# Binder variants against a *Streptococcus suis* regulatory protein

The target is a regulatory protein from *Streptococcus suis*, possibly just one domain of it.

Target sequence: MNHLIVREHNSLFKIMFQDIFYISTDQENPRILNIITSDHVYRKYGSLKDIEIEAFLTFTRCHRKFLVNLEKVLSIDKQNRKLIFKNKNIRSIECSRRNFKKVEQIWDSI

Starting minibinder: SEEEKREAEKMERKAKALAIKLSYLAKEVGADEGERKTAVEQKVFKAVSKGDLGPEEKLALFEKVYAELLKIMEPLLKLKAAQ

Structure prediction before any mutation:
């Protein structure tokens, strides 16, 4: 599988994993995932754990709230444990201390 | 050709990244189920150590090991999500 299906209003969207920068849990409703692309933020019901398993080749868990596509990451700020994306319009995200060594090792190998 | 060499290097980097991901996943399983850690780590090590395979074959092998690892880990991950 290489995509997510998201419903918005009366339309279905097929969102390719390769176009997703990161996926986060919603601040107000943890059952909702925010899916960040260059053009739009999609929202769907789901869990990060399910996507992490299904899309293991594309996404890496970097925080309890985030799955990141490390191929989209331009740089890592070690002092603040922030992942800075190749697209400047995409907000940087935090990497937890627990996940930081893993994220660095994977990112460096890509 | 240079294009073939560049593509092979890209595939090798992807295989290494997957091997690193599998190693951390195996640690997670081991922390939760002691004995299963060793079996999963041995499968990951075996997959990484095959030296006769090209990058595409290594990546395919890692994907197979990942699928086997998921069968072991999925019950544990579901229990953690329920906590």
């Amino acid at each position: 599988m290489n995509h997510l299906i998201v419903r918005e209003h009366n339309s279905l969207f097929k969102i390719m994993f390769q176009d997703i920068f990161y996926i986060s849990t919603d601040q107000e409703n943890p059952r909702i995932l925010n899916i960040i692309t260059s053009d739009h933020v999609y929202r769907k019901y789901g869990s990060l754990k399910d996507i992490e398993i299904e899309a293991f080749l594309t996404f890496t868990r970097c925080h309890r709230k985030f799955l990141v596509n490390l191929e989209k990451v331009l740089s890592i700020d070690k002092q603040n444990r922030k992942l800075i994306f190749k697209n400047k319009n995409i907000r940087s995200i935090e990497c937890s201390r627990r996940n930081f060594k893993k994220v660095e090792q994977i990112w460096d190998s890509i | 050709s240079e294009e073939e060499k560049r593509e092979a290097e890209k595939m090798e980097r992807k295989a290494k990244a997957l091997a690193i991901k599998l190693s951390y996943l195996a640690k997670e399983v081991g922390a939760d189920e002691g004995e299963r850690k060793t079996a999963v780590e041995q499968k990951v090590f075996k997959a990484v150590s095959k030296g006769d395979l090209g990058p595409e074959e290594k990546l395919a092998l890692f994907e197979k090991v990942y699928a086997e690892l998921l069968k072991i880990m999925e019950p544990l991950l579901k229990l953690k999500a329920a906590q």

Every structure and change in binding described here is a computer prediction, not an experimental observation.

## Helix 1 and the target's Phe56 and Gln105 surfaces

The first variant makes two changes in the binder's helix 1, Lys16Leu and Lys21Val. Lys16 rests against target Ser109, while Lys21 hydrogen-bonds to the target's Thr60 and the backbone of Phe56 and Phe59, and lies against Phe56, Thr60 and Ile106. Predicted affinity decreases sharply, and no reliable binding arrangement emerges. Valine's side chain cannot make lysine's hydrogen bonds, a plausible cause, though Lys16Leu may contribute. The starting design remains the current lead.

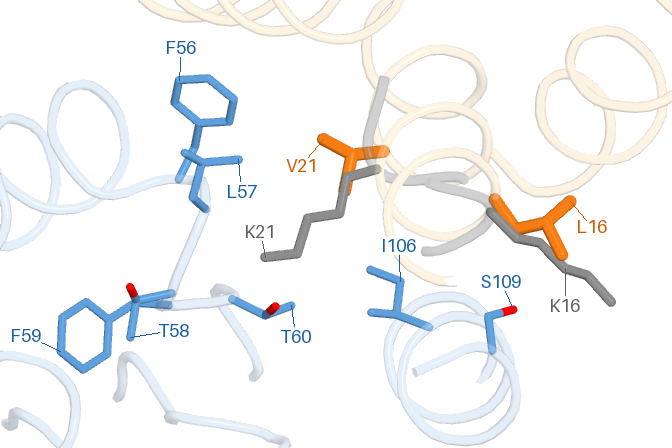
Lys21Val and Lys16Leu near target Phe56, Phe59, Thr60, Ile106 and Ser109, with old side chains gray, new ones orange and target residues blue. The close-ups each come from a single predicted structure, whose polar contacts are dashed; the text counts only contacts that most of the models share.

Lys21His changes only the lysine that reaches the target backbone at Phe56 and Phe59. This variant is predicted to bind far worse, and its placement is uncertain. Histidine can donate hydrogen bonds, but it is shorter, stiffer and mostly uncharged, so it probably cannot stand in for lysine in this arrangement.

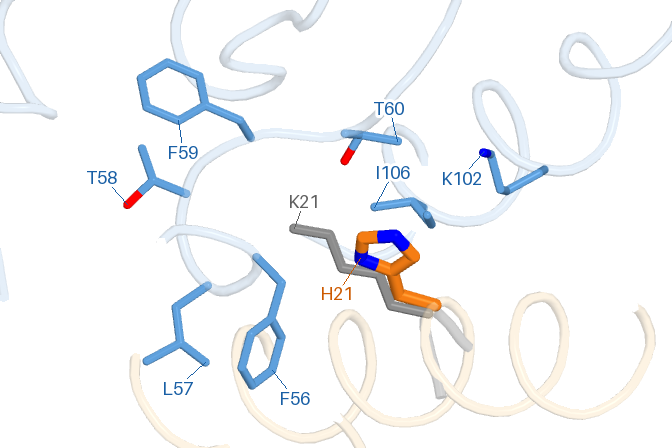
Lys21His beside target Phe56, Phe59, Thr60 and Ile106.

Tyr24Asp in helix 1 comes with Leu77Lys in helix 3. Tyr24 lies along target Lys102 and Gln105 and hydrogen-bonds to the latter, and Leu77 touches target Ile53. The pair scores below the current lead in predicted binding, with no dependable model of the complex. Both changes put a charge where a largely nonpolar side chain covers the target, and either could be responsible.

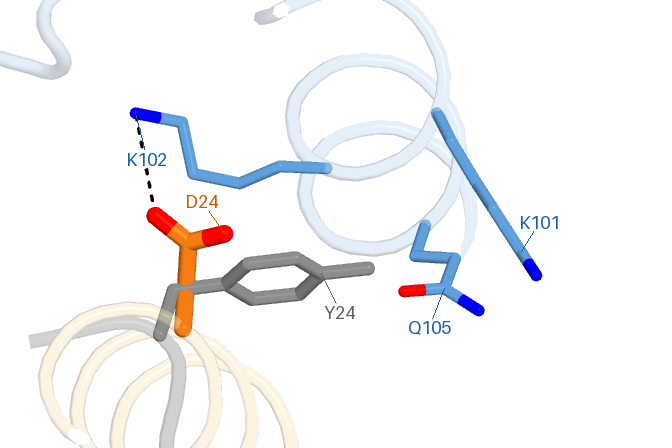
Tyr24Asp with target Lys101, Lys102 and Gln105.

Tyr24Gln and Leu25Val alter the same tyrosine and its neighbor, which contacts target Phe56. Together they are expected to reduce affinity greatly, and the binder finds no convincing position. Glutamine can still hydrogen-bond but lacks the flat ring, while valine has less reach than leucine and suits helices less well. Lost packing at either site is a reasonable guess.

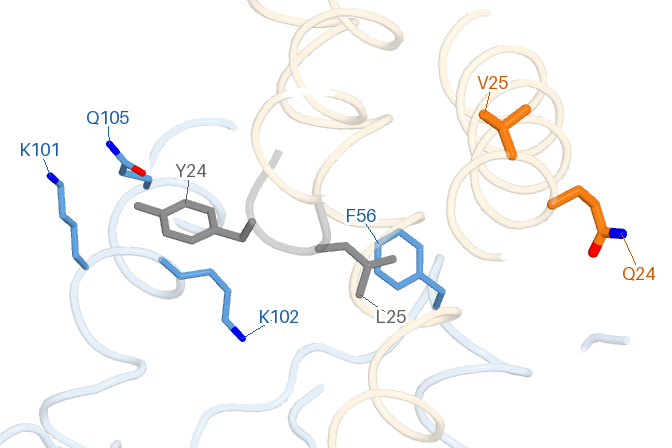
Tyr24Gln and Leu25Val, laid onto the earlier design's pose, near target Phe56, Lys102 and Gln105.

Lys21Thr returns to the backbone-binding lysine, along with Glu28Met at a helix 1 position that has no persistent target contact. Predicted binding is heavily reduced, and the complex cannot be modelled with confidence. Threonine's hydroxyl sits too near the helix to reach as lysine does, which may matter here, although the methionine's share is unknown.

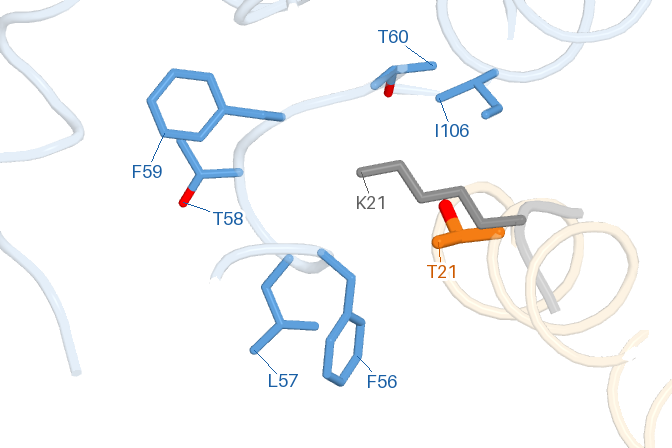
Lys21Thr near target Phe56, Phe59, Thr60 and Ile106.

Ala17His enlarges a helix 1 residue that only grazes target Ile106, Ser109 and Ile110. Predicted affinity decreases. The histidine hydrogen-bonds to Ser109 and meets Ile110, but the binder shifts. Its Arg13 leaves Ile110, its Lys16 leaves Ser109, and its Lys21 trades the backbone bond with target Phe59 for one with Leu57. The ring seems too bulky for this spot, gaining contacts at its neighbors' expense.

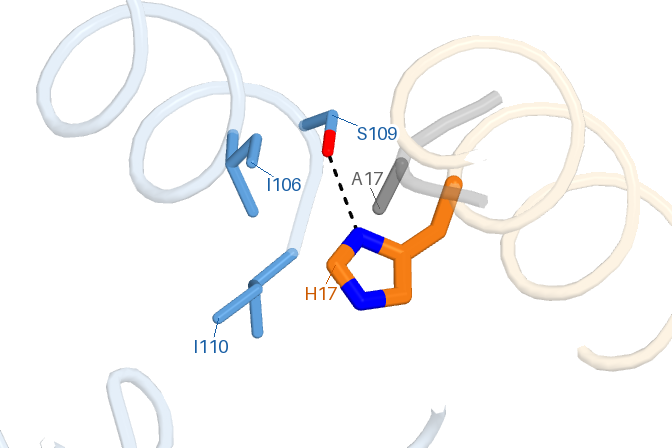
Ala17His against target Ile106, Ser109 and Ile110.

Lys21Leu and Glu28Asn again replace the hydrogen-bonding lysine and the glutamate that has no regular partner. In predicted affinity, the variant scores far below the current lead, and its docking is unresolved. Leucine could mimic the nonpolar stem of lysine but not its charged tip, so greasy bulk is probably no substitute here. The asparagine's effect cannot be separated out.

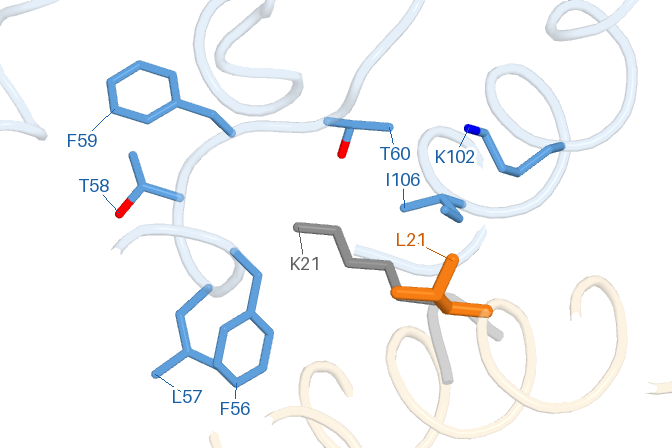
Lys21Leu among target Phe56, Phe59, Thr60 and Ile106.

Lys21Val is next paired with Glu63Asp, which shortens a helix 3 side chain lying against target Leu57. The combination is predicted to bind much worse, without a trustworthy pose. Both variants containing Val21 fare alike despite different partner changes, which casts suspicion on the valine without clearing the aspartate.

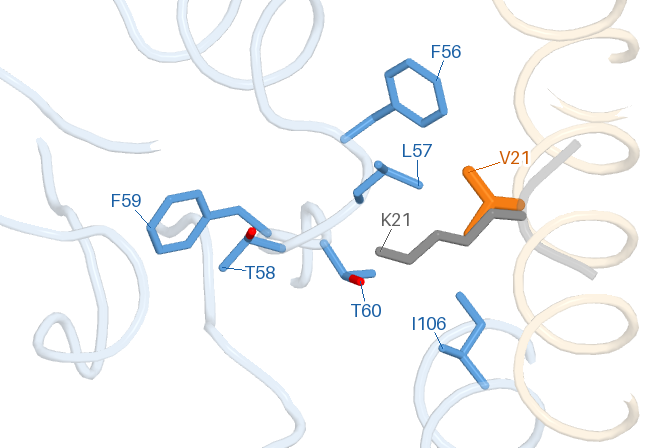
Lys21Val with target Phe56, Leu57, Phe59 and Thr60.

Arg13Glu reverses the charge of a helix 1 residue touching target Ser109 and Ile110, and Leu18Lys adds a charge against target Phe56 and Leu57. Predicted affinity falls steeply, and no clear binding mode remains. Burying lysine against nonpolar residues is usually costly and may explain this, but the loss of arginine could matter too.

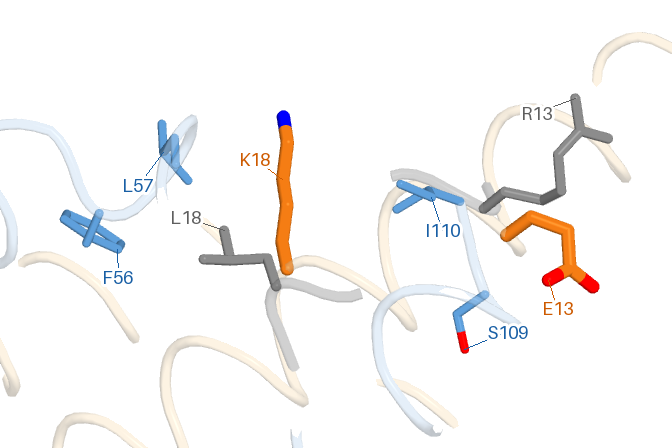
Arg13Glu and Leu18Lys with target Phe56, Leu57, Ser109 and Ile110.

## Helix 3 and the loop before it

Val65Met and Pro75Leu both lie in the binder's helix 3, where neither original residue keeps contact with the target. The pair is expected to enhance affinity, and it becomes the current lead. Met65 reaches target Phe56, while Leu75 has no lasting contact. Elsewhere, binder Glu57 meets target Lys49, and binder Lys64 forms a salt bridge with target Glu54. Flexible, nonpolar methionine suits an aromatic surface, and removing proline may regularize the helix, so either change could be helping.

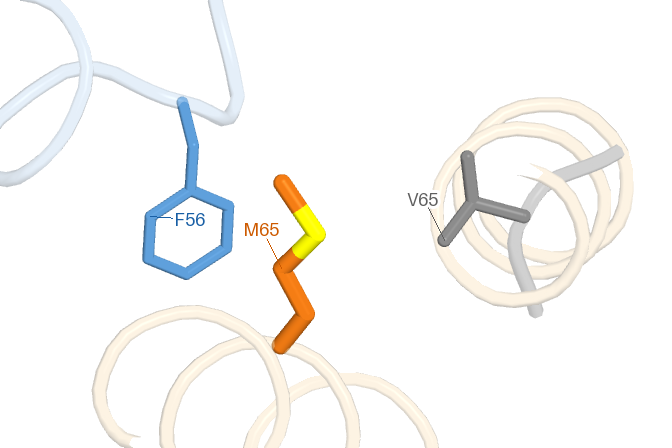
Val65Met near target Phe56, with the old binder laid onto the new pose.

Leu53Phe enlarges a binder loop residue that, in the current lead, nestles against target Lys49, Glu52 and Ile53. Predicted binding is strongly reduced. The phenylalanine keeps none of these contacts, and binder Lys64 loses its salt bridge to Glu54, although binder Lys21 gains a hydrogen bond to target Thr60. The rigid ring apparently does not fit where leucine does.

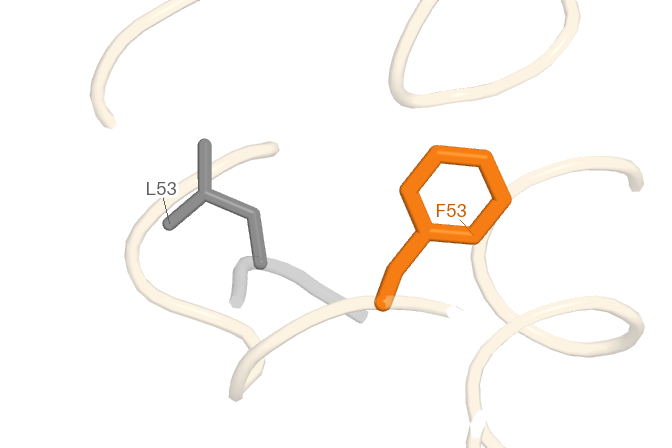
Leu53Phe, with the old binder laid onto the new pose and no target residue near enough to draw.

Leu18Lys is now combined with Lys64Val in helix 3. Leu18 covers target Phe56 and Leu57, while Lys64 pairs with target Glu54 and also touches Phe56. This variant is predicted to bind far worse than the current lead, and its position on the target is unsettled. A charge on the nonpolar patch is again a suspect, as is the removal of a salt bridge.

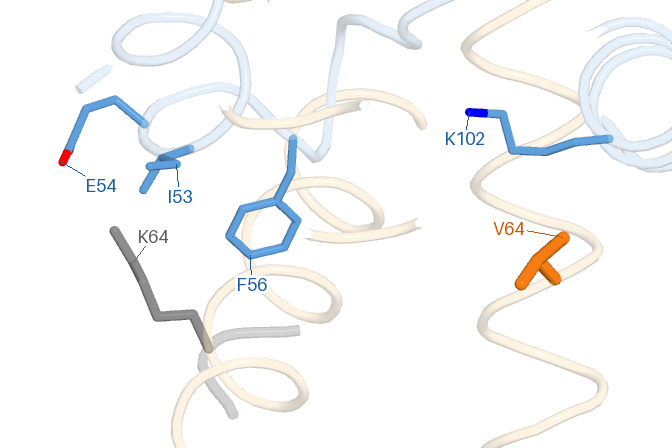
Lys64Val, laid onto the earlier design's pose, near target Ile53, Glu54, Phe56 and Lys102.

Glu57Met replaces the helix 3 glutamate that lies against target Lys49 and forms a salt bridge with it. The change is expected to reduce affinity. Methionine still touches Lys49 and adds target Ile53, and binder Asp52 gains a backbone hydrogen bond to Lys49. In this pose, the charge pair seems to be worth more than those additions.

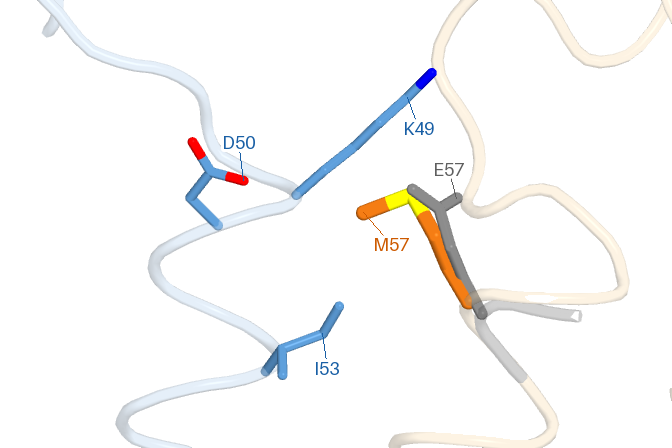
Glu57Met beside target Lys49, Asp50 and Ile53.

## Helix 1 and the helices beside it

Lys21Ser is tried with Ile72Val. In the current lead, Lys21 bonds to the backbone of target Phe56 and Phe59 and touches Ile106, while Ile72 in helix 3 has no stable target contact. Predicted binding is essentially unchanged, and the variant is not kept. Ser21 only brushes Ile106, but binder Lys14 now meets target Leu57, and binder Glu57 meets target Ile53. The lysine's bonds are thus dispensable here. Serine may be small enough to let the surfaces settle together, or the altered helix 3 may make the binder less reliant on this position.

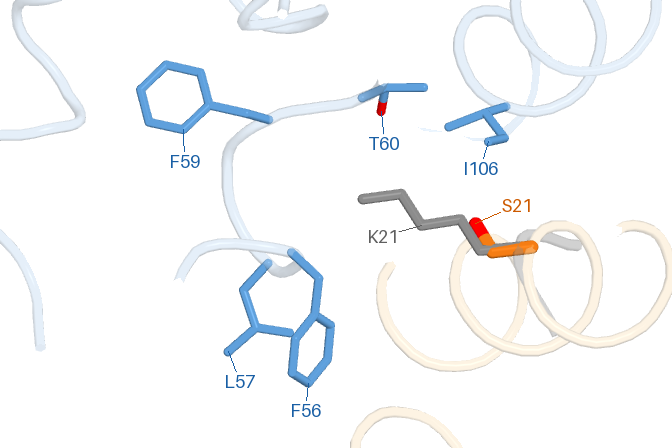
Lys21Ser near target Phe56, Phe59, Thr60 and Ile106.

Lys21Ser, removing the same backbone bonds, is then joined by Val40Gly at a helix 2 position with no sustained target contact. Predicted affinity increases, and both changes enter the current lead. Ser21 again just skims target Ile106, binder Glu57 again picks up target Ile53, and Gly40 has no partner. The difference from the previous variant hints at a role for glycine, perhaps through the binder's internal packing, but the contacts do not explain it.

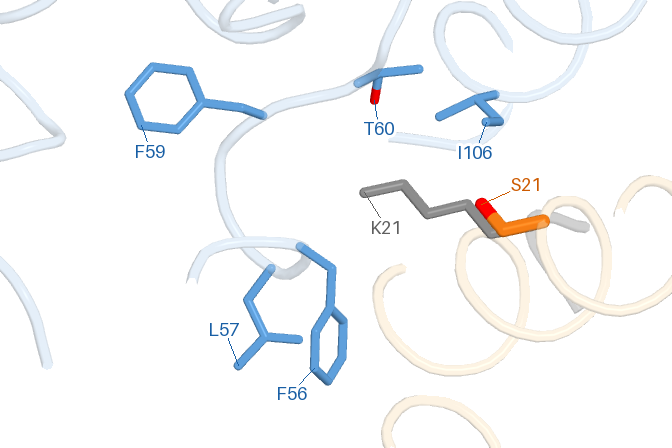
Lys21Ser with target Phe56, Leu57, Phe59 and Ile106.

Leu18Val and Ile20Lys change two nonpolar helix 1 residues, the first touching target Phe56 and Leu57 and the second target Gln105 and Ile106. The variant scores below the current lead in predicted affinity. Val18 scarcely reaches Leu57, and Lys20 hydrogen-bonds to Gln105 in place of isoleucine's packing. One polar bond probably cannot repay the nonpolar contact lost across the two sites.

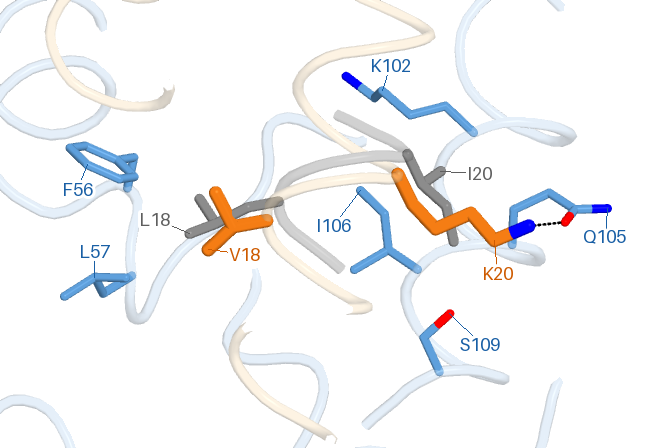
Ile20Lys and Leu18Val near target Phe56, Leu57, Gln105 and Ile106.

Lys27Glu in helix 1 accompanies Ile72Val in helix 3, and neither original residue holds on to the target. Predicted affinity stays about level, so the current lead stands. The new side chains also lack lasting contacts, which probably explains the tolerance, although binder Leu18 slips off target Leu57.

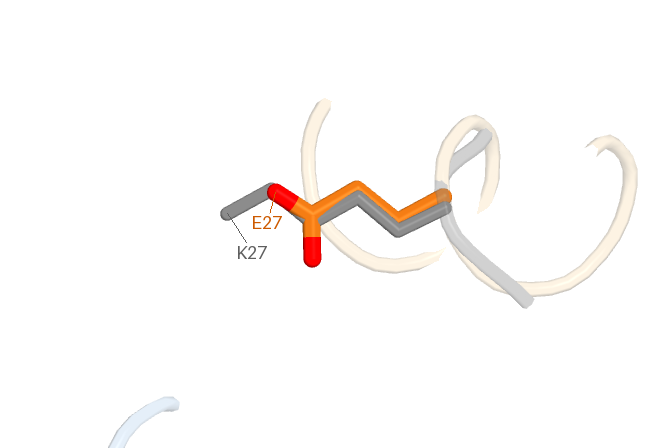
Lys27Glu, with no target residue close enough to be shown.

Lys43Ala trims a helix 2 residue that makes no consistent contact with the target. Predicted binding is improved, and the variant becomes the current lead. Ala43 does not engage the target either, but the pose shifts, bringing binder Ser21, Leu22 and Leu25 onto target Phe56. Binder Tyr24 leaves target Lys101, binder Leu53 leaves target Lys49, and binder Asp52 loses a salt bridge with target Arg98. Fuller coverage of Phe56 may outweigh these losses, though how alanine causes the shift is unclear.

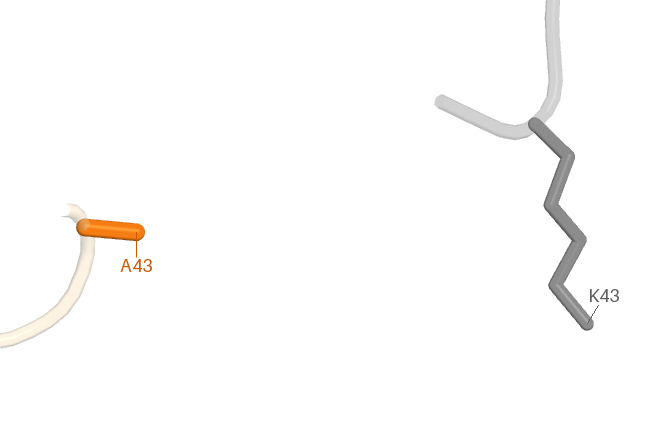
Lys43Ala, with the old binder laid onto the new pose and no target residue within drawing range.

## The whole interface

The best design carries Lys21Ser, Val40Gly, Lys43Ala, Val65Met and Pro75Leu. It is predicted to bind far better than the starting design, with a confidently modelled interface.

Final sequence: SEEEKREAEKMERKAKALAISLSYLAKEVGADEGERKTAGEQAVFKAVSKGDLGPEEKLALFEKMYAELLKIMELLLKLKAAQ

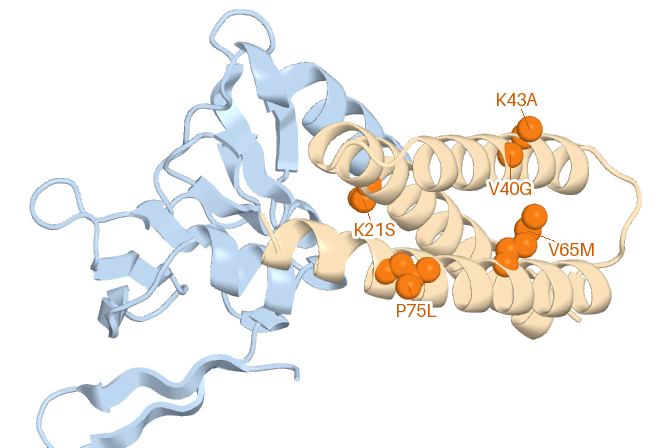
The final complex, with the target pale blue, the binder pale orange and side chains that differ from the start as orange spheres.

The predictions favor a nonpolar cover over the target's Ile53, Phe56 and Leu57. Binder Leu18, Leu22 and Leu25 supply it from helix 1, and Leu70, Met73 and Leu77 from helix 3. Alongside, Ile20 meets target Gln105 and Ile106, while Tyr24 offers a ring to target Lys102 and Gln105 and a hydrogen bond to the latter. Variants that shorten or add charge to Leu18, Ile20, Tyr24, Leu25 or Leu77 all lose predicted affinity, although each carries a second change.

At the rim, long side chains appear to fit. Binder Arg13 and Lys16 rest on target Ile110 and Ser109, and binder Lys80 forms a salt bridge with target Glu52, touches Ile53 and makes a backbone hydrogen bond with Lys49. Binder Glu28 sits near the like-charged Glu52, a possible repulsion that remains untested in this pose.

Binder position 21 depends on context. The starting design favors lysine over histidine and over the variants carrying valine, threonine or leucine, whereas the later design accommodates a small serine against Phe56. Position 17 favors alanine over histidine. In an intermediate pose, binder Leu53 and Glu57 are preferred to phenylalanine and methionine, but neither they nor Met65 are among the main final contacts, and a change away from the interface can reposition the binder.

Overall, the predictions favor close nonpolar packing around target Phe56, an aromatic side chain by Gln105 and complementary charges at the edge. They disfavor charge on the nonpolar patch and extra bulk that displaces neighboring contacts.